# Designing a minibinder for an NAD-dependent protein deacylase

Target, NAD-dependent protein deacylase: MVRRTAPSIVILTGAGISKESGLETFRDPDGIWSRVRIEDVATPEAFARDPALVHDFYNARRRALLSPAVRPNAAHRALARLEAAWPGEVLVVTQNIDDLHERAGTRNLIHMHGEILKARCLACGAVSPWRTDMSLASVCPECDALGRLRVHVVWFGEMPLEMERIFAALETCGLFVSIGTSGNVYPAAGFVEEARRGGRAHTVELNLEPSQGHSLFAERHYGPASRVVPAFVERILRQGWQA

Starting binder: REEFKEFAREIFEELMELFRYIFEAYREYKRNGDKDNEFTREIFRKAFKIIFKLIYTLQIILEEIER

This is the structural model for those sequences.
């Protein structure tokens, strides 16, 4: 065992990391999405009941993401810099369906809830890039099936993606950082406990305000993500987390 | 209602604990090379689906109460 190599880092991100990038979240009380009910747009049952309504909802969100005003912020860029400079493995697990981590340069990334800029075909299972409106007139680019596309997003009641890989990483990481999460959406809200169970991980919360699980973290910093995340990354790269 | 919110948090934690136990059993199943047992894989898949449906349902109920 090489004790001098850098331990691995797992970073969980939620909607708060993207708040300063020009995106409104589904749960933002002041956002344009605040009047939409989850059961009407974000469940498999909603899609079966009214696929056109669900497509319209995600089409509007996709168009908002693709607006030129929506850009990665300093927090996204700092995480990409951490991955590039840290000698150990850095894994970002995001609850977000935007592509802002990728645009900032993050490469080792799990979208546990999928991606709004991808389509999944219900006929053949192919997952393809998709940057335009989706409808019942859409054709799968792999199998040509008509009207069988859905957004590649994990709806409520569906299994989150890559849970095996996520839990394996949490079991062995030396640092777990939660950024921009409410602390009440499972399974992600339970990740801090998974990291702590091994007894090795230092746990950090970076958020605008304390989350509902804030007491579970050994270290906490509060403020806008574009300020607290870069400052934390700078410190980690200079001296680790046991300074 | 604060009592219901605390009760819901306890249920979430119990569901996560159940998920963790079943997930560890699944990982042990995979590590031991028992790969071709489709019946066992289906049991795990169904168990995970049920757990996440319960979590989802409780999250929806909690959000309606908080409105």
């Amino acid at each position: 065992m090489v004790r001098r190599t850098a331990p691995s880092i797992v970073i969980l991100t939620g909607a708060g990391i993207s708040k300063e990038s020009g995106l409104e979240t589904f749960r933002d009380p002041d956002g344009i999405w605040s009047r939409v009910r989850i059961e009407d747009v974000a469940t498999p049952e909603a899609f079966a009941r009214d696929p056109a309504l669900v497509h319209d909802f995600y089409n509007a969100r996709r168009r908002a993401l693709l607006s030129p005003a929506v850009r990665p912020n300093a927090a996204h860029r700092a995480l990409a810099r951490l991955e590039a400079a840290w000698p150990g493995e850095v894994l970002v697990v995001t609850q977000n369906i935007d592509d802002l981590h990728e645009r900032a340069g993050t490469r080792n990334l799990i979208h546990m809830h999928g991606e709004i800029l991808k389509a999944r075909c219900l006929a053949c299972g192919a997952v393809s890039p998709w940057r335009t409106d989706m409808s019942l007139a859409s054709v799968c680019p792999e199998c040509d099936a008509l009207g069988r596309l859905r957004v590649h997003v994990v709806w409520f009641g569906e299994m989150p993606l890559e849970m095996e890989r996520i839990f394996a990483a949490l079991e062995t990481c030396g640092l777990f950082v939660s950024i921009g999460t409410s602390g009440n959406v499972y399974p992600a809200a339970g990740f801090v406990e998974e990291a702590r169970r091994g007894g090795r991980a230092h746990t950090v919360e970076l958020n605008l305000e304390p989350s509902q699980g804030h007491s579970l973290f050994a270290e906490r910093h509060y403020g806008p993500a574009s300020r607290v995340v870069p400052a934390f990354v700078e410190r980690i790269l200079r001296q680790g987390w046991q300074a | 209602r604060e009592e219901f919110k605390e009760f819901a948090r306890e249920i979430f934690e119990e569901l996560m604990e159940l998920f963790r136990y079943i997930f560890e059993a699944y990982r042990e199943y995979k590590r031991n090379g028992d790969k071709d047992n489709e019946f066992t894989r289906e049991i795990f898949r169904k168990a995970f689906k049920i757990i996440f449906k319960l979590i989802y349902t409780l999250q929806i109920i909690l959000e309606e109460i908080e409105r």

All structures and binding effects described here come from computation rather than experiment.

## Design 1

The starting binder is the first template. The substitution p.Lys30Glu reverses the charge of a helix 1 residue that forms a salt bridge with target Glu164. It is predicted to be tolerated. Glu30 finds no stable partner, while binder Glu13 and Met16 gain contacts, so the bridge appears dispensable here. The template stays.

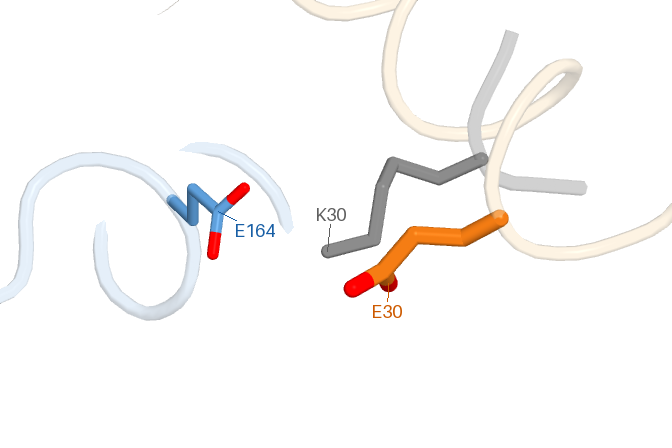
p.Lys30Glu beside target Glu164, with the old side chain gray, the new one orange and target residues blue. In every panel, a dashed line is a polar contact in that particular model; the text goes by what most predictions agree on, which may be fewer bonds.

## Design 2

In helix 2, p.Glu64Arg replaces an acid lying near the like-charged target Glu39. The prediction is no appreciable change, and the template is kept. Arg64 pairs with Glu39 but approaches target Arg37, and the bridges from binder Lys30 and Lys53 disappear. Gains and losses may cancel.

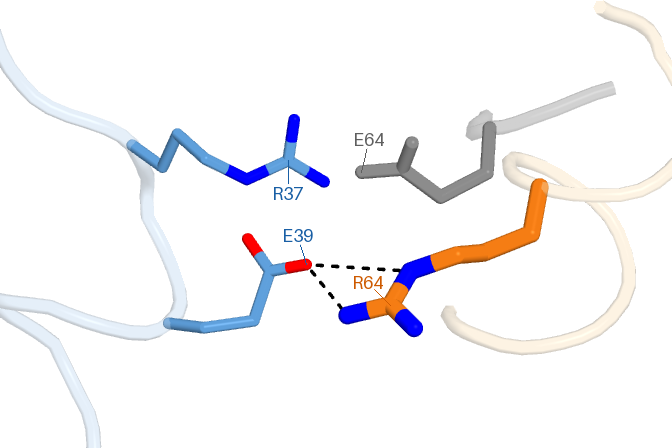
p.Glu64Arg with target Arg37 and Glu39.

## Design 3

This design combines p.Arg20Glu, p.Tyr26Trp, p.Ile55Thr and p.Gln59His. In the template, Arg20 bridges to target Glu194, Tyr26 grazes Glu164, Ile55 rests on Tyr186, and Gln59 hydrogen-bonds to that tyrosine's backbone. The set is predicted to be damaging and is dropped. No reliable binding arrangement emerges. An acid facing Glu194 and a polar side chain facing Tyr186 are plausible costs, but neither is isolated.

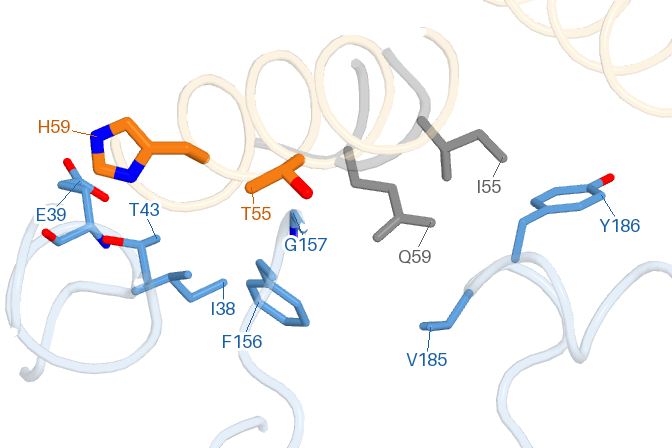
p.Gln59His and p.Ile55Thr overlaid on the template's pose, near target Phe156, Val185 and Tyr186.

## Design 4

With p.Tyr26His, a smaller ring replaces the helix 1 tyrosine that skims target Glu164. This is predicted to be tolerated, leaving the template unchanged. Histidine makes equally faint contact, suggesting that the position contributes little.

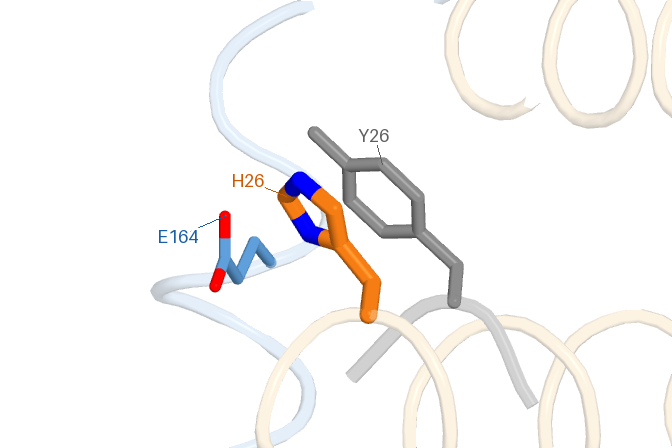
p.Tyr26His near target Glu164.

## Design 5

The substitution p.Tyr56Gln removes a helix 2 ring that lies against target Phe156. Predicted binding stays about level, so the template stands. Gln56 still meets Phe156 and hydrogen-bonds to the backbone of target Gly157. That bond may offset the loss of the ring and of binder contacts with target Glu45 and Ile38.

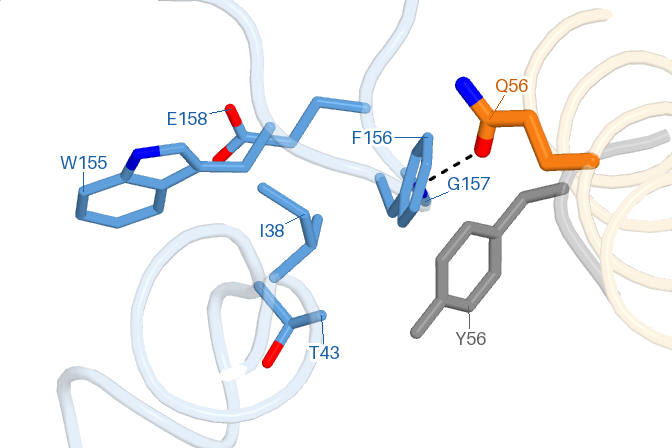
p.Tyr56Gln with target Phe156, Gly157 and neighboring residues.

## Design 6

Binder Ile55, in helix 2, leans on target Tyr186, and p.Ile55Phe makes it aromatic. The change is predicted to be advantageous, and this design becomes the template. Phe55 keeps the same partner, probably offering it a broader nonpolar face. Binder Phe23 also gains target Met159, and Phe52 gains Gly157 and Glu158, although Ile60 loses Ile38.

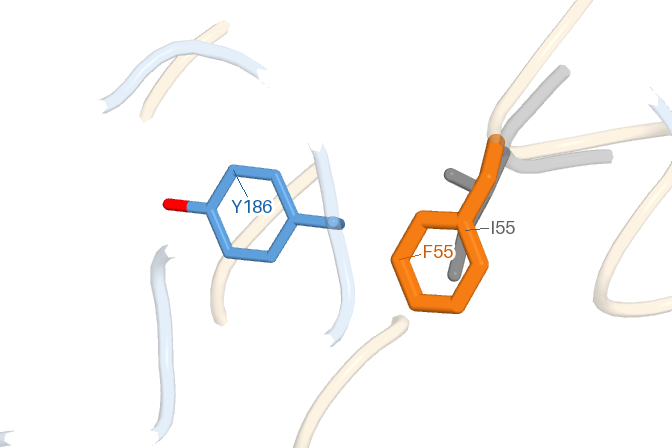
p.Ile55Phe beside target Tyr186.

## Design 7

Next, p.Met16Trp enlarges a helix 1 residue that contacts target Tyr186, Pro187 and Gly190. It is predicted to be advantageous and joins Phe55 in the template. Trp16 retains all three partners and adds target Phe167. Glycine has no side chain, so the surface at Gly190 likely leaves room for a broad, flat indole.

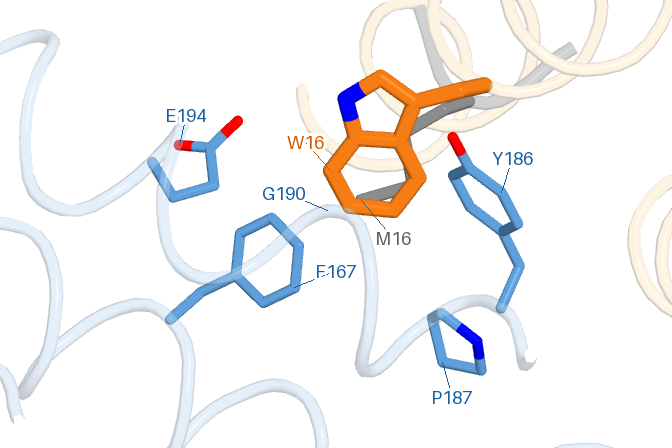
p.Met16Trp among target Phe167, Tyr186, Pro187, Gly190 and Glu194.

## Design 8

The substitution p.Phe23Ile alters a helix 1 residue spanning target Met159, Met163, Glu164 and Phe167. It is predicted to be severely damaging and is discarded. Ile23 reaches only Met163 and Phe167. Hydrophobicity alone seems insufficient, and a short side chain branched near the backbone probably cannot cover this patch.

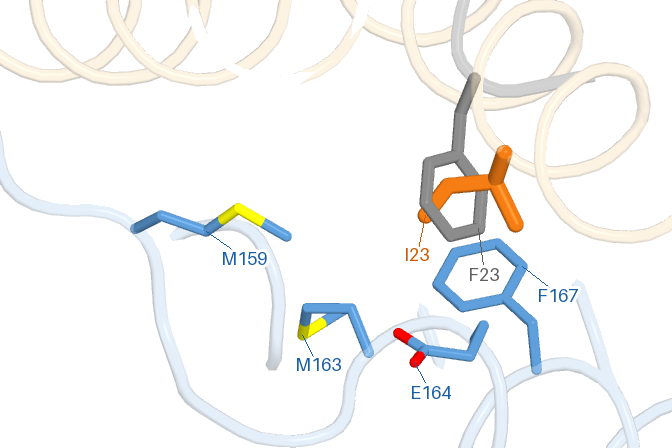
p.Phe23Ile with target Met159, Met163, Glu164 and Phe167.

## Design 9

Here p.Glu17Asn, p.Arg27Glu, p.Lys30Met and p.Gln59Glu arrive together. Binder Arg27 and Lys30 bridge to target Glu171 and Glu164, respectively. Glu17 only brushes target Arg197, and Gln59 now merely grazes Phe156, Asn184 and Val185.

The combination is predicted to be damaging, so the template remains. Asn17 and Met30 lack lasting contacts, Glu59 hydrogen-bonds to target Asn184, and Glu27 sits against the like-charged Glu164. Binder Trp16 and Phe52 both lose target Pro187. Repulsion and lost packing could each contribute.

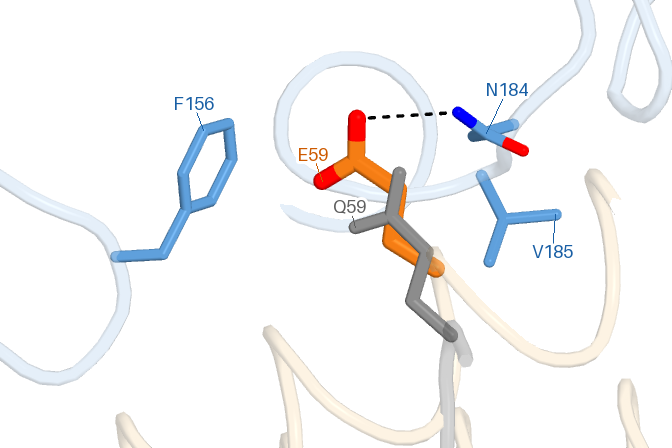
p.Gln59Glu near target Phe156, Asn184 and Val185.

## Design 10

This design carries p.Trp16Ser, p.Phe19Leu, p.Lys49Gln and p.Phe52Val. Trp16 covers the target around Pro187, Phe19 contacts Met163 and Phe167, Lys49 skims Gly157, and Phe52 lies along Gly157 to Pro160 and against Pro187. Heavy damage to binding is predicted, and none is kept. The binder has no dependable placement, probably because shrinking three aromatic residues at once removes too much nonpolar contact.

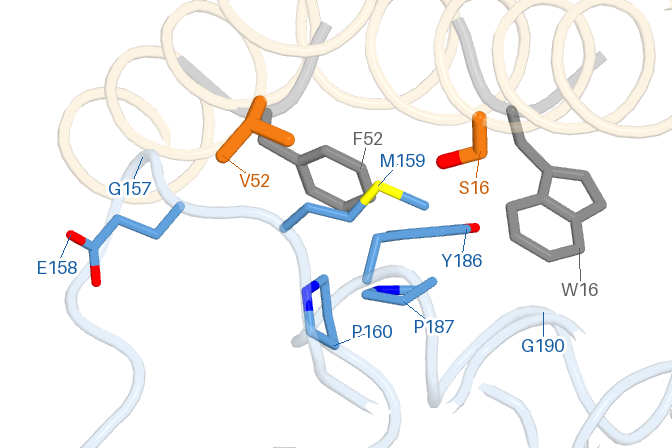
p.Phe52Val and p.Trp16Ser overlaid on the template's pose, near target Met159, Pro160, Tyr186 and Pro187.

## Design 11

The substitution p.Tyr26Phe removes the hydroxyl from the binder ring that grazes target Glu164. It is predicted to be tolerated but is not carried forward. Phe26 settles more closely against Glu164, while binder Arg9 loses a hydrogen bond to target Gln212. As with histidine, the choice of ring seems unimportant.

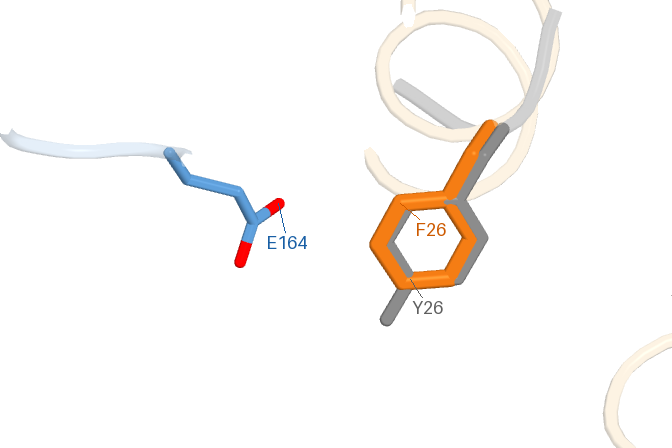
p.Tyr26Phe beside target Glu164.

## Design 12

In helix 1, p.Phe19Asp puts an acid in place of the ring contacting target Met163 and Phe167. The predicted effect is severely damaging, and the template holds. No trustworthy pose is found. Aspartate likely both removes packing and resists burial against nonpolar partners.

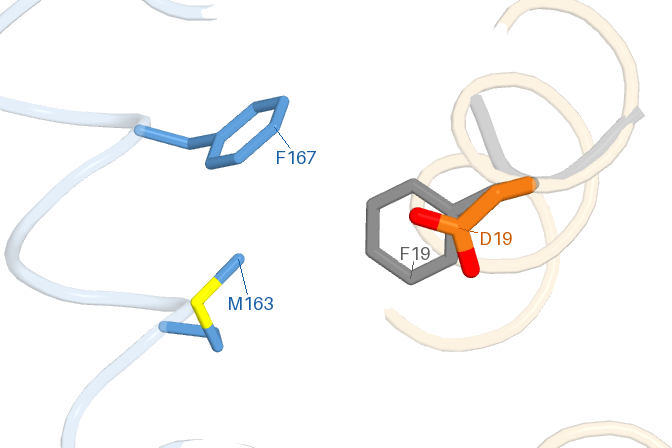
p.Phe19Asp overlaid on the template's pose, with target Met163 and Phe167.

## Design 13

With p.Phe19Ala, the same ring against target Met163 and Phe167 is cut back to a methyl group. This too is predicted to be severely damaging and is set aside. Ala19 makes no persistent contact, the binder shifts, and its Arg27 loses the bridge to target Glu171. Since alanine is uncharged, losing the ring's bulk appears costly in itself.

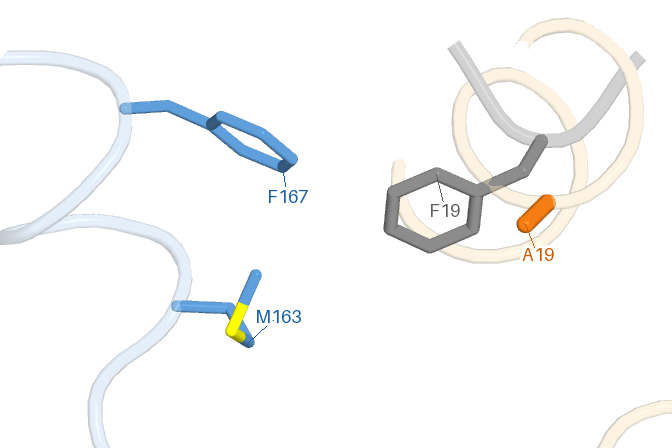
p.Phe19Ala with target Met163 and Phe167.

## Design 14

The substitution p.Phe48Tyr adds a hydroxyl to the helix 2 ring resting on target Met159. It is predicted to be damaging, so Phe48 stays. Tyr48 still meets Met159, and the contacts do not explain the decline. The hydroxyl may be awkward to bury.

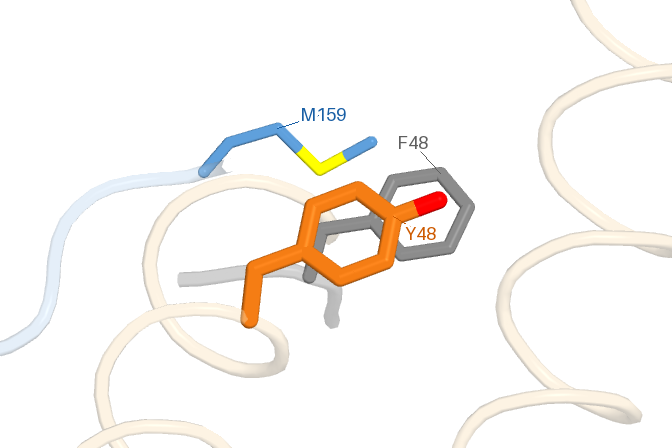
p.Phe48Tyr beside target Met159.

## Design 15

Binder Arg20 bridges to target Glu194 and lies along the like-charged Arg197, and p.Arg20Ala truncates it. The prediction is that this is damaging, and the template is retained. Ala20 scarcely reaches Arg197. The lost bridge and packing apparently outweigh any relief from repulsion.

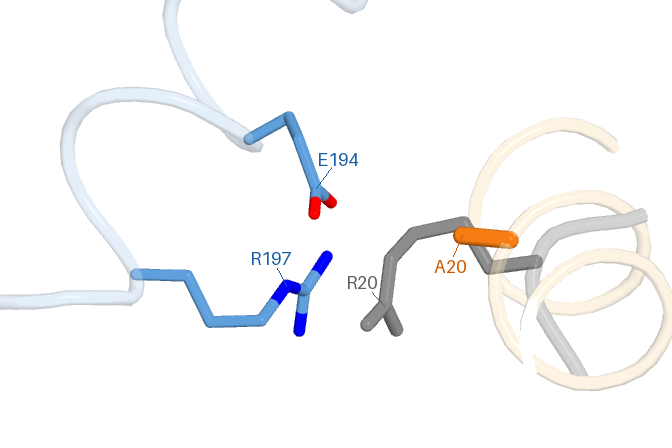
p.Arg20Ala with target Glu194 and Arg197.

## Design 16

In helix 2, p.Gln59Leu replaces the amide that lightly touches target Phe156, Asn184 and Val185. The substitution is predicted to be advantageous and enters the template. Leu59 fits against Phe156 and Asn184. A nonpolar side chain probably suits the neighboring phenyl ring better than a loosely engaged amide does.

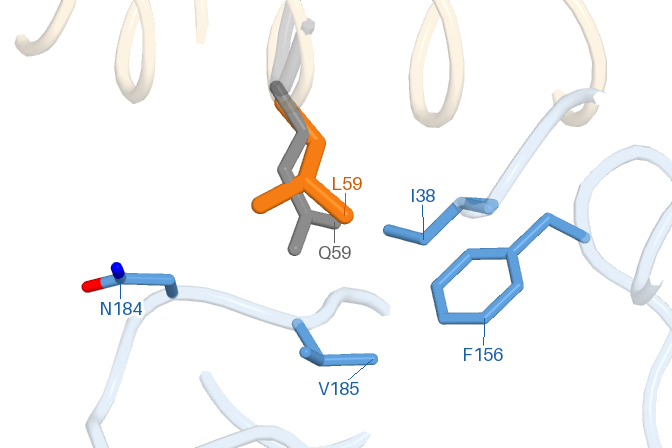
p.Gln59Leu among target Ile38, Phe156, Asn184 and Val185.

## Design 17

This design combines p.Phe12Gln, p.Phe23Met, p.Glu24His and p.Phe52Leu. Phe12 contacts target Tyr186, Phe23 spans Met159, Met163, Glu164 and Phe167, Glu24 lies near the like-charged Glu171, and Phe52 covers Gly157 to Pro160 and Pro187.

Together they are predicted to be advantageous, and all four enter the template. Gln12 keeps Tyr186, while Leu52 keeps Gly157, Met159 and Pro160. Met23 loses only Met159, and unlike isoleucine it still reaches Glu164, perhaps because it is longer and unbranched. His24 has no stable partner but removes an acid near Glu171. Binder Phe19 gains target Pro187, and Arg20 gains Phe167. Repacking and reduced repulsion may both help, but no single substitution can be credited.

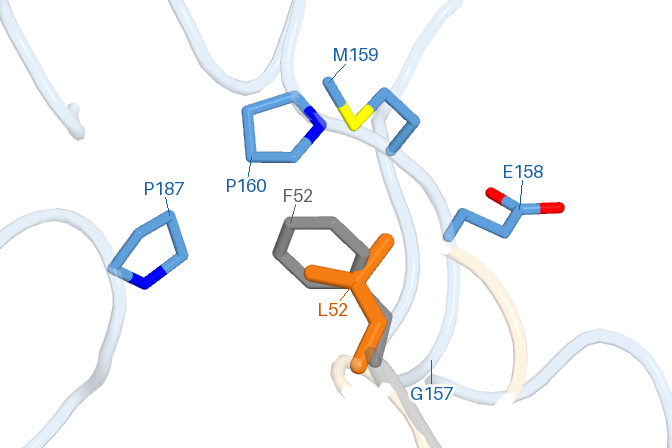
p.Phe52Leu with target Gly157, Glu158, Met159, Pro160 and Pro187.

## Design 18

The substitutions are p.Trp16His, p.Phe19Val, p.Leu59Glu and p.Glu63Gln. Trp16 and Phe19 share target Phe167 and Pro187, among other partners. Leu59 contacts Phe156 and Asn184, and Glu63 bridges to the target's Arg27. The set is predicted to be severely damaging and is rejected. No convincing complex forms. Reduced bulk at position 19 fits the alanine result, though all four changes may contribute.

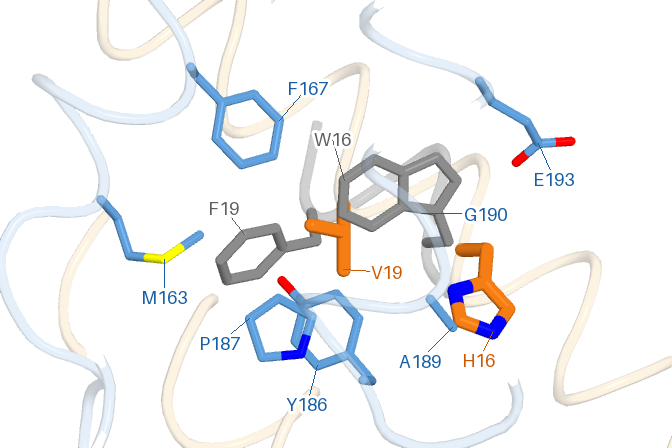
p.Trp16His and p.Phe19Val near target Met163, Phe167, Tyr186, Pro187 and Gly190.

## What the target wants

Design 17 is the best overall, with a confidently modelled interface and predicted binding far better than the start. It carries p.Phe12Gln, p.Met16Trp, p.Phe23Met, p.Glu24His, p.Phe52Leu, p.Ile55Phe and p.Gln59Leu.

Final binder: REEFKEFAREIQEELWELFRYIMHAYREYKRNGDKDNEFTREIFRKAFKIILKLFYTLLIILEEIER

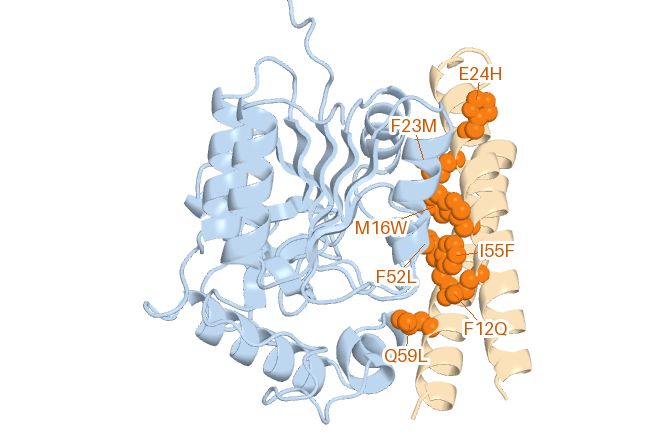
The final complex, with the target pale blue, the binder pale orange and side chains that differ from the start as orange spheres.

The predictions favor broad nonpolar coverage of target Met159, Met163, Phe167, Tyr186 and Pro187. On binder helix 1, that means tryptophan at 16, phenylalanine at 19 and a side chain with reach at 23, either phenylalanine or, in the final combination, methionine. On helix 2, they favor phenylalanine at 48 and 55, leucine at 59 beside target Phe156, and a sizable hydrophobic residue at 52.

Among charged positions, the predictions support keeping binder Arg20 near target Glu194. Retaining binder Arg27 opposite Glu171 and Glu63 opposite target Arg27 is reasonable, though neither is changed alone. Binder positions 26, 30, 56 and 64 tolerate the single substitutions tried.

The predictions argue against small or charged residues at 19, isoleucine at 23, a hydroxyl on the ring at 48, truncation at 20, and shrinking several central side chains at once.